# Minibinder recognition of a Bacteroidota metal-binding protein

The target was a metal-binding protein from Bacteroidota.

Target sequence: MDDKDLYSDHDISIMKNAADSLNRNNDRIQEIIEFAKISNIKIIGIAHCTTFTKQANQLRTFLELAGFTVEQVNCKIGKVPFSDLVPNYKGISCNPAGQAHYLEEKNTELNIMMGLCLGHDLIFNAKSKAPVTPLIVKDRKLNHHSIEKLDSSDS

Starting binder sequence: NNRRREMIKFLVEAVGLAGRYVREGKDEERIRELFEVASDEAKKLRRLPAEVKEKLKKELKEIVKEVESFSKEVREAGKEALKELEKLN

A model of the two together, with the target as the first chain:
Amino acid sequence: MDDKDLYSDHDISIMKNAADSLNRNNDRIQEIIEFAKISNIKIIGIAHCTTFTKQANQLRTFLELAGFTVEQVNCKIGKVPFSDLVPNYKGISCNPAGQAHYLEEKNTELNIMMGLCLGHDLIFNAKSKAPVTPLIVKDRKLNHHSIEKLDSSDS
Amino acid sequence: NNRRREMIKFLVEAVGLAGRYVREGKDEERIRELFEVASDEAKKLRRLPAEVKEKLKKELKEIVKEVESFSKEVREAGKEALKELEKLN
């Protein structure tokens, strides 16, 4: 089995579009924008934690200025009581499955995941019909810069 | 310096997008969010070139006038964006 046989035609198109969208001067948001343009994506989803609502609104503005239709959904969609999911748990649960369903109903073609909690990100990623790319990984202790734990700080 | 220029450009474009959405009759909640985006960007900047500030101030005053018939939340967000813009040197 050659490694190329692991790739569908869809996977190959993603590899090509990713390669064609590279620009060393671009930050990650600009990379996503260029990738989406080359891929002829028109509708982009944003699934975010409520903690990142301001950042999600700003990301949406960047995407709308670039010409995309944007569908945005926070983790409290549906106001699901936690007790509906886990007996005797209190409050309103995060709803990553509801986020995935919402974006599917809106026909998004690429979903950006912004800082969902561990576990919620696993569910969203597994249930999203459109491809998922993360922008922010939640790491409260390191101000969302988890790489700082892994980097050498020697000089 | 490049970051500051990009932030100024983004503020200008966000105000312009808000105005466009008002004229197009876009959803009031999205317009309110754009005013908040503009306010938040203005807070980050501390300073604007005088010519940019005056142009944005004039444009945002017109947009705030255009949303007088909108919900209280939209009107208040527009006035807050103008207030934050006015604070810049």
């Amino acid at each position: 089995m050659d490694d190329k046989d692991l790739y569908s035609d869809h996977d190959i198109s993603i590899m090509k579009n990713a390669a064609d969208s590279l620009n060393r001067n671009n930050d990650r948001i600009q990379e996503i924008i260029e990738f989406a343009k080359i891929s002829n994506i028109k509708i982009i989803g944003i699934a975010h934690c409520t903690t990142f609502t301001k950042q999600a609104n700003q990301l949406r503005t960047f995407l709308e200025l670039a010409g995309f239709t944007v569908e945005q959904v926070n983790c409290k969609i549906g106001k699901v009581p936690f007790s509906d999911l886990v007996p005797n748990y209190k409050g309103i649960s995060c709803n990553p499955a509801g986020q995935a369903h919402y974006l599917e109903e809106k026909n998004t073609e690429l979903n950006i995941m912004m800082g969902l909690c561990l576990g919620h990100d696993l569910i969203f990623n597994a249930k999203s019909k459109a491809p998922v790319t993360p922008l922010i990984v939640k790491d409260r202790k390191l101000n969302h810069h988890s790489i700082e734990k892994l980097d050498s700080s020697d000089s | 310096n490049n970051r500051r220029r990009e932030m100024i450009k983004f503020l200008v474009e966000a105000v312009g997008l808000a105005g466009r959405y008002v004229r197009e009759g876009k959803d009031e909640e999205r317009i309110r969010e754009l005013f908040e985006v503009a306010s938040d960007e203005a807070k980050k900047l501390r300073r604007l070139p005088a010519e940019v500030k005056e142009k944005l101030k004039k444009e945002l005053k017109e947009i705030v006038k255009e949303v007088e018939s909108f919900s209280k939340e939209v009107r208040e967000a527009g006035k807050e964006a103008l207030k934050e813009l006015e604070k810049l040197n």

All structures and effects on binding described here were computed, so they are plausible estimates rather than measurements.

## The binder's first and second helices

The first mutant changed the binder's phenylalanine 10 to serine, glutamate 13 to asparagine and glutamate 33 to lysine. In the first helix, Phe10 had rested against the target's Gln58, Thr61, Phe62 and Leu65, and Glu13 against Leu65. Glu33, in the second helix, had touched the target's Asn57. Predicted affinity was far lower, and no reliable binding arrangement emerged. Losing the large nonpolar ring was a likely cause, though the three effects could not be separated. The starting sequence remained the working design.

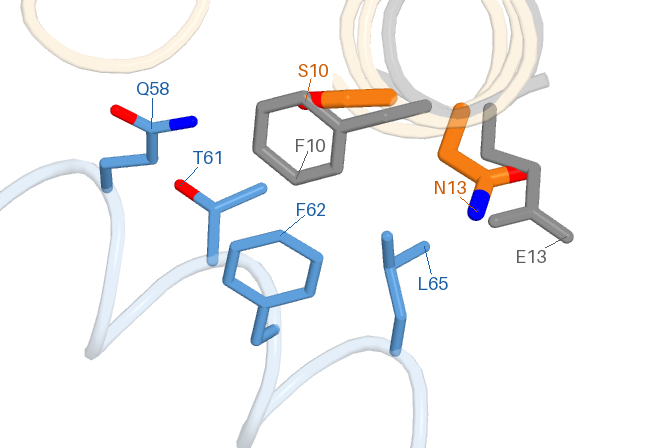
Phenylalanine 10 to serine and glutamate 13 to asparagine, overlaid on the earlier pose, with old side chains gray, new ones orange and the target's Gln58, Thr61, Phe62 and Leu65 blue. Only one of the repeated predictions is pictured each time, with dashes for its possible hydrogen bonds; a bond that most other predictions lack is treated as absent in the text.

The next mutant combined phenylalanine 10 to asparagine, leucine 17 to aspartate, arginine 30 to histidine and valine 37 to histidine. Like Phe10, Leu17 had met the target's Leu65, while Val37 had covered its Asn57 and Thr61. Arg30 had lain against the target's similarly charged Arg60, making a hydrogen bond to Thr61 and a salt bridge with Glu64. The mutant came out far behind in the prediction and could not be placed with confidence. Making three nonpolar contacts polar probably contributed, since polar groups are costly to withdraw from water.

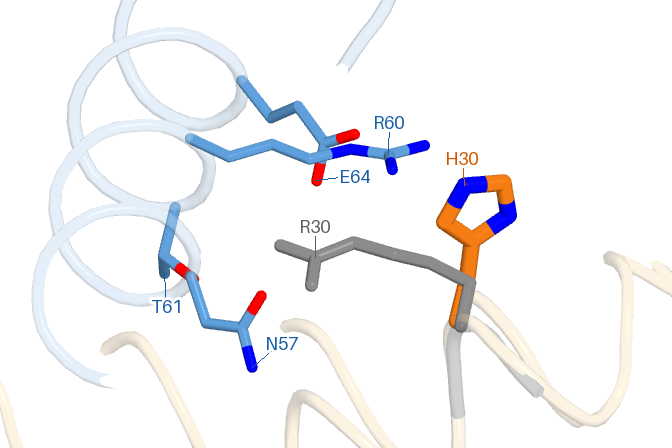
Arginine 30 to histidine, overlaid on the earlier pose beside the target's Asn57, Arg60, Thr61 and Glu64.

Tyrosine 21 to histidine, arginine 30 to tyrosine and leucine 34 to histidine followed. Tyr21 had touched and hydrogen-bonded to the target's Glu64, the salt-bridge partner of Arg30, and Leu34 had leaned on the target's Thr61. This set was computed to be strongly unfavorable. No dependable complex was available to inspect, but disturbing both partners of Glu64 was a plausible explanation.

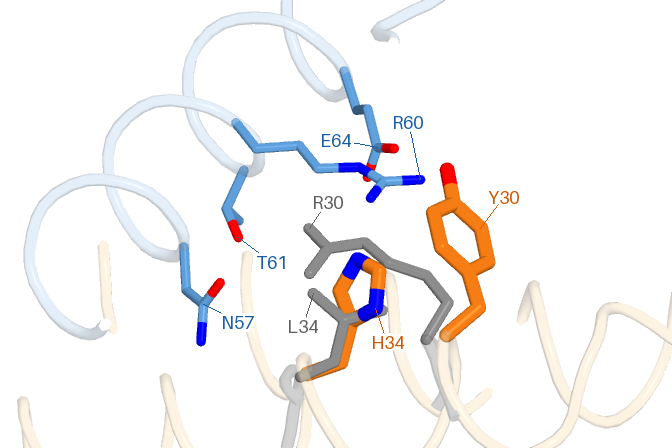
Arginine 30 to tyrosine and leucine 34 to histidine, superimposed on the earlier pose with the target's Asn57, Arg60, Thr61 and Glu64.

Another mutant carried phenylalanine 10 to isoleucine, glutamate 13 to tyrosine and glutamate 33 to lysine. Phe10 and Glu13 had shared the target's Leu65, and Glu33 had met its Asn57. The replacements were expected to reduce affinity greatly, and the binder's position became uncertain. Nonpolar character alone may have been insufficient at position 10, although either companion could also have been responsible.

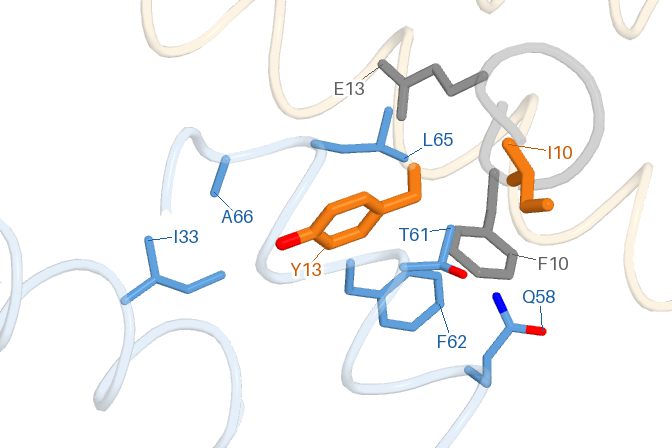
Phenylalanine 10 to isoleucine and glutamate 13 to tyrosine, near the target's Ile33, Gln58, Thr61, Phe62, Leu65 and Ala66.

## The polar side chains at the interface

Glutamate 13 to arginine and glutamate 33 to glutamine were tried with serine 71 to proline. The glutamates had touched the target's Leu65 and Asn57, respectively, whereas Ser71 lay in a loop without lasting target contact. Predicted affinity was lower. Both contacts survived, and Arg13 added a hydrogen bond to the backbone of Leu65, but the binder's Lys44 lost its hydrogen bond to the target's Gln58. This exchange did not clearly explain the decline.

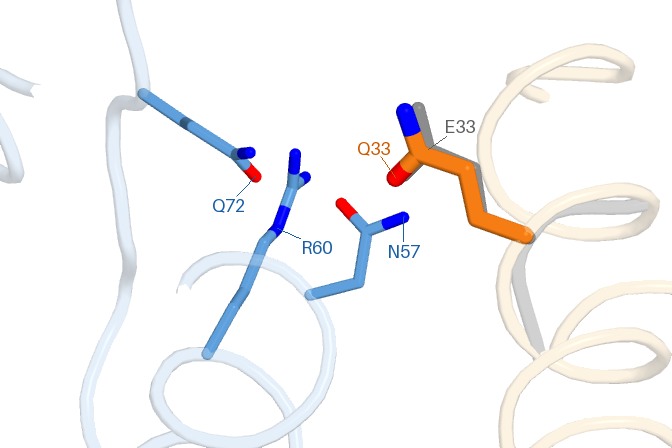
Glutamate 33 to glutamine, with the target's Asn57, Arg60 and Gln72.

The following mutant changed tyrosine 21 to phenylalanine, arginine 30 to lysine and aspartate 40 to threonine. Tyr21 and Arg30 had held the target's Glu64, and Asp40 had formed a salt bridge with its Lys54. The combination was predicted to impair binding severely, leaving no trustworthy pose. Each replacement removed a group that may have mattered: the tyrosine hydroxyl, the aspartate charge, or the arginine guanidinium, which can bridge partners more readily than lysine's amine.

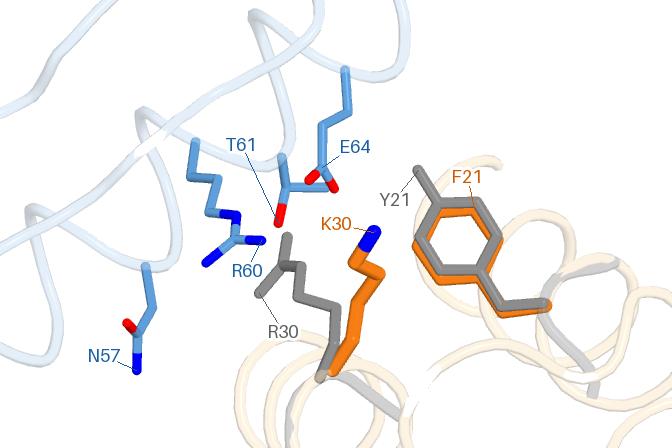
Arginine 30 to lysine and tyrosine 21 to phenylalanine, overlaid on the earlier pose with the target's Asn57, Arg60, Thr61 and Glu64.

## The patch around the target's Thr61 and Leu65

Phenylalanine 10 to tyrosine came with alanine 14 to leucine and proline 49 to asparagine. Phe10 had covered this patch, Ala14 had only grazed the target's Thr61, and the loop residue Pro49 had no persistent target partner. In the prediction this mutant fell far behind, with no settled binding mode. An added hydroxyl and a bulkier neighbor one helical turn away may have crowded the patch.

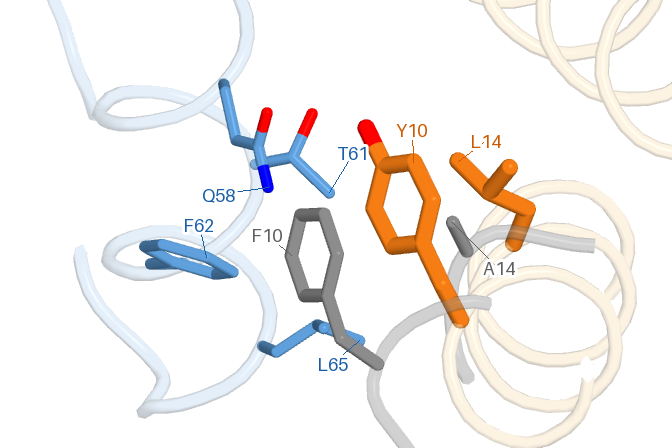
Phenylalanine 10 to tyrosine and alanine 14 to leucine, facing the target's Gln58, Thr61, Phe62 and Leu65.

Next came phenylalanine 10 to tryptophan, leucine 17 to alanine and leucine 34 to phenylalanine. The leucines had touched the target's Leu65 and Thr61, respectively, and Phe10 had touched both. Predicted affinity was much lower, and the new contacts could not be assigned. All three positions stayed hydrophobic, which suggested that size and shape also mattered.

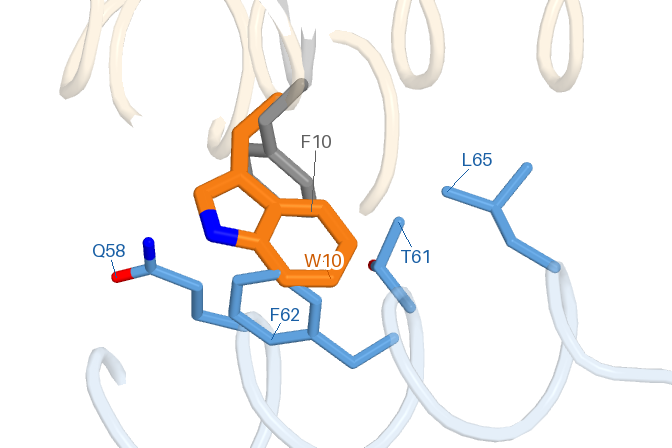
Phenylalanine 10 to tryptophan, superimposed on the earlier pose with the target's Gln58, Thr61, Phe62 and Leu65.

Phenylalanine 10 to arginine, glutamate 13 to glutamine and leucine 17 to isoleucine altered all three residues that had pressed against the target's Leu65. They were computed to be highly unfavorable, and no convincing complex resulted. A charged side chain probably suited this largely nonpolar patch poorly, though it was not tested alone.

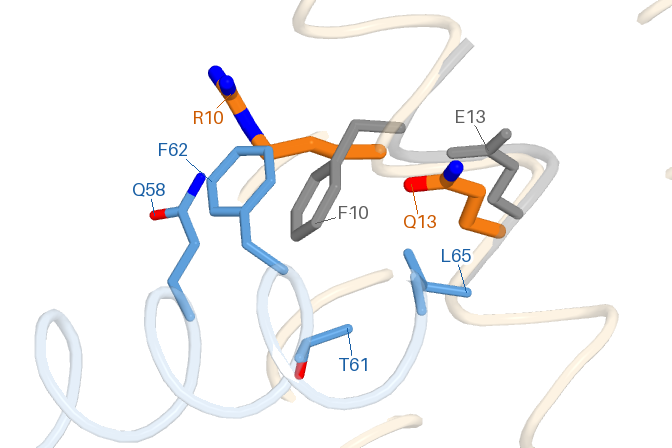
Phenylalanine 10 to arginine and glutamate 13 to glutamine, overlaid on the earlier pose with the target's Gln58, Thr61, Phe62 and Leu65.

## Outside the contact surface

Methionine 7 to lysine, lysine 26 to arginine and lysine 79 to arginine affected the binder's first helix, a loop and the fourth helix. None of the old residues had consistently touched the target. Predicted affinity was higher, and this mutant became the working design. The new residues made no regular contacts either, while the target's Gln58 lost its packing with the binder's Phe10 and its hydrogen bonds with Glu41 and Lys44. The contacts therefore did not explain the gain.

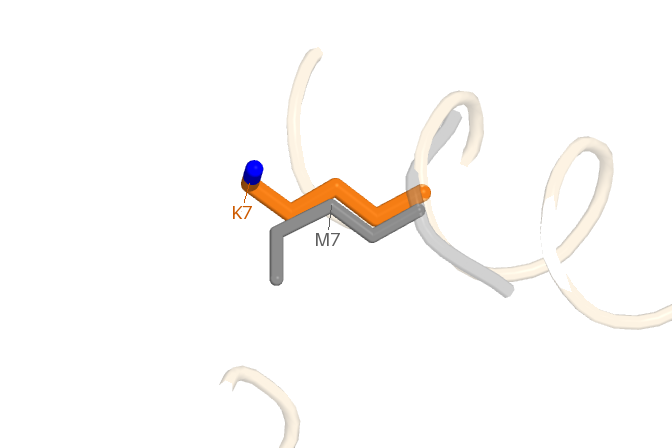
Methionine 7 to lysine, with no target residue near enough to draw.

Lysine 53 to tyrosine replaced a residue of the binder's third helix that had no stable contact with the target. Predicted affinity was essentially unchanged, and the working design kept its lysine. The tyrosine also found no target partner, which probably accounted for the neutral result.

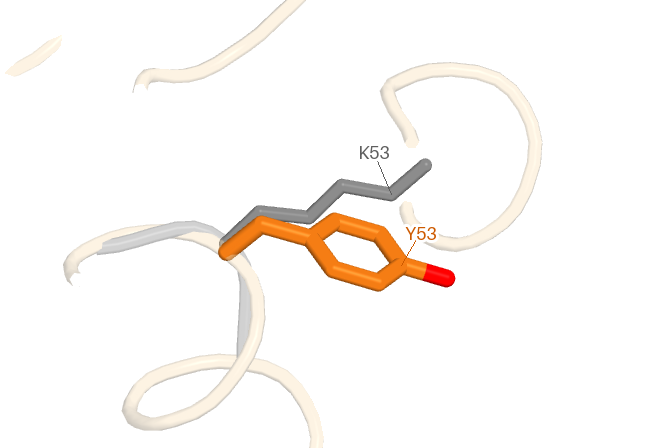
Lysine 53 to tyrosine, with no target residue close enough to show.

## The face opposite the target's Thr61

Leucine 34 to isoleucine changed a second-helix residue that had rested on the target's Thr61. This single replacement was predicted to improve binding and entered the working design. Ile34 only brushed Thr61, so closer contact was not the reason. Its branch nearer the backbone may instead have adjusted how the binder's helices fitted together.

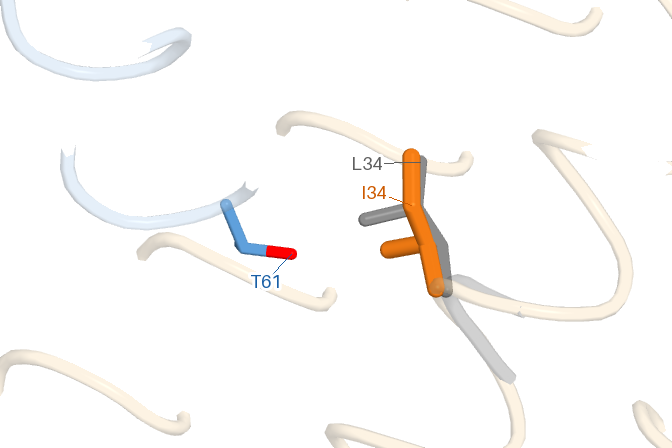
Leucine 34 to isoleucine, beside the target's Thr61.

A further mutant combined glutamate 13 to arginine, isoleucine 34 to leucine, valine 37 to isoleucine and lysine 53 to aspartate. Glu13 had met the target's Leu65, Ile34 had skimmed its Thr61, and Val37 had lain against its Asn57, Gln58 and Thr61. Lys53 had no regular partner there. The set was expected to reduce affinity sharply and gave no reliable pose. It undid the favorable replacement at position 34, and extra bulk at position 37 may have added to the cost.

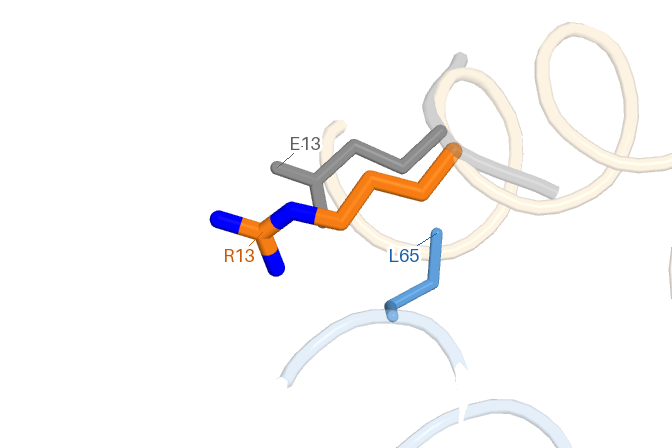
Glutamate 13 to arginine, overlaid on the earlier pose beside the target's Leu65.

Arginine 30 to leucine was tested alone, at the residue that had bridged the target's Thr61 and Glu64 alongside its Arg60. The mutant came out far behind in the prediction, with its placement unresolved. Losing the hydrogen bond and salt bridge apparently outweighed any relief of repulsion between the two arginines. This agreed with the earlier mutants containing histidine, tyrosine or lysine here.

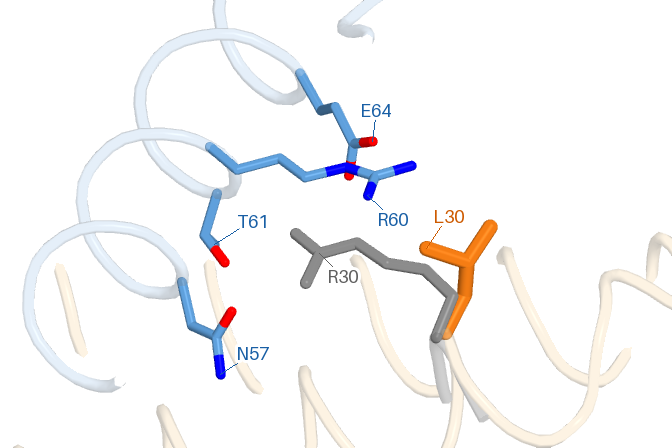
Arginine 30 to leucine, superimposed on the earlier pose with the target's Asn57, Arg60, Thr61 and Glu64.

## The framework behind the interface

The binder's alanine 18 to isoleucine was combined with aspartate 27 to proline, alanine 50 to proline and serine 71 to proline. Ala18 lay in the first helix, Ala50 at the start of the third and the others in loops, all without sustained target contact. Together they were computed to be favorable and were kept. None gained a lasting contact. The prolines may have stiffened the backbone and isoleucine may have improved internal packing, but no single replacement could be credited, and Pro71 had also appeared in an unfavorable mutant.

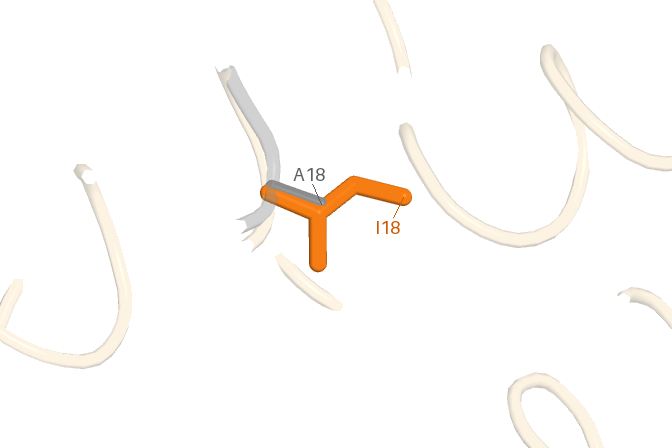
Alanine 18 to isoleucine, with no target residue within drawing distance.

## The interface as a whole

This last mutant was the best design overall: NNRRREKIKFLVEAVGLIGRYVREGRPEERIREIFEVASDEAKKLRRLPPEVKEKLKKELKEIVKEVESFPKEVREAGREALKELEKLN

It carried Lys7, Ile18, Arg26, Pro27, Ile34, Pro50, Pro71 and Arg79 as replacements. Its predicted affinity was far higher than that of the starting design, and its interface was modelled with confidence.

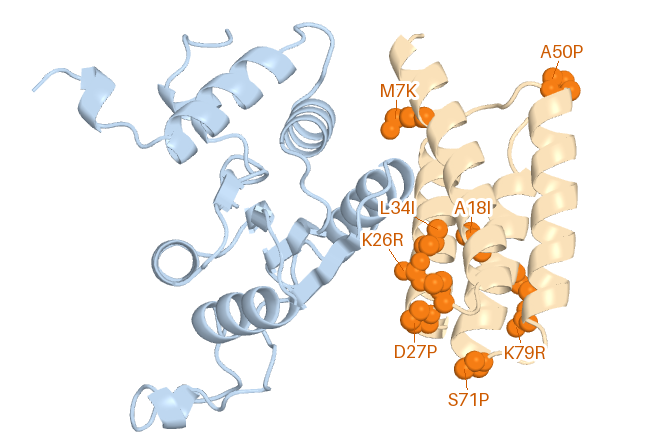
The final complex, with the target pale blue, the binder pale orange and side chains that differ from the start as orange spheres.

The predictions favored two binder helices lying against the target's helix from Asn57 to Leu65. In the first, the aromatic Phe10 covered the target's Gln58, Thr61, Phe62 and Leu65, with Glu13 and the aliphatic Leu17 also meeting Leu65. The target's Glu64 was best served by hydrogen-bond donors, Tyr21 and the long, positive Arg30, which also bonded to Thr61. Along the second helix, Glu33 and the compact Val37 met the target's Asn57, Val37 and Glu41 met its Gln58, and isoleucine was preferred to leucine at position 34. The original bonds from the binder's Asp40 and Lys44 appeared dispensable, and its Glu6 was tolerated near the target's similarly charged Asp27.

The predictions argued most directly against giving up Arg30. Every mutant that replaced Phe10, Leu17, Tyr21 or Val37 also fell far behind, even with similar side chains, although always alongside other replacements. The favored course was to preserve these central residues and refine the binder around them.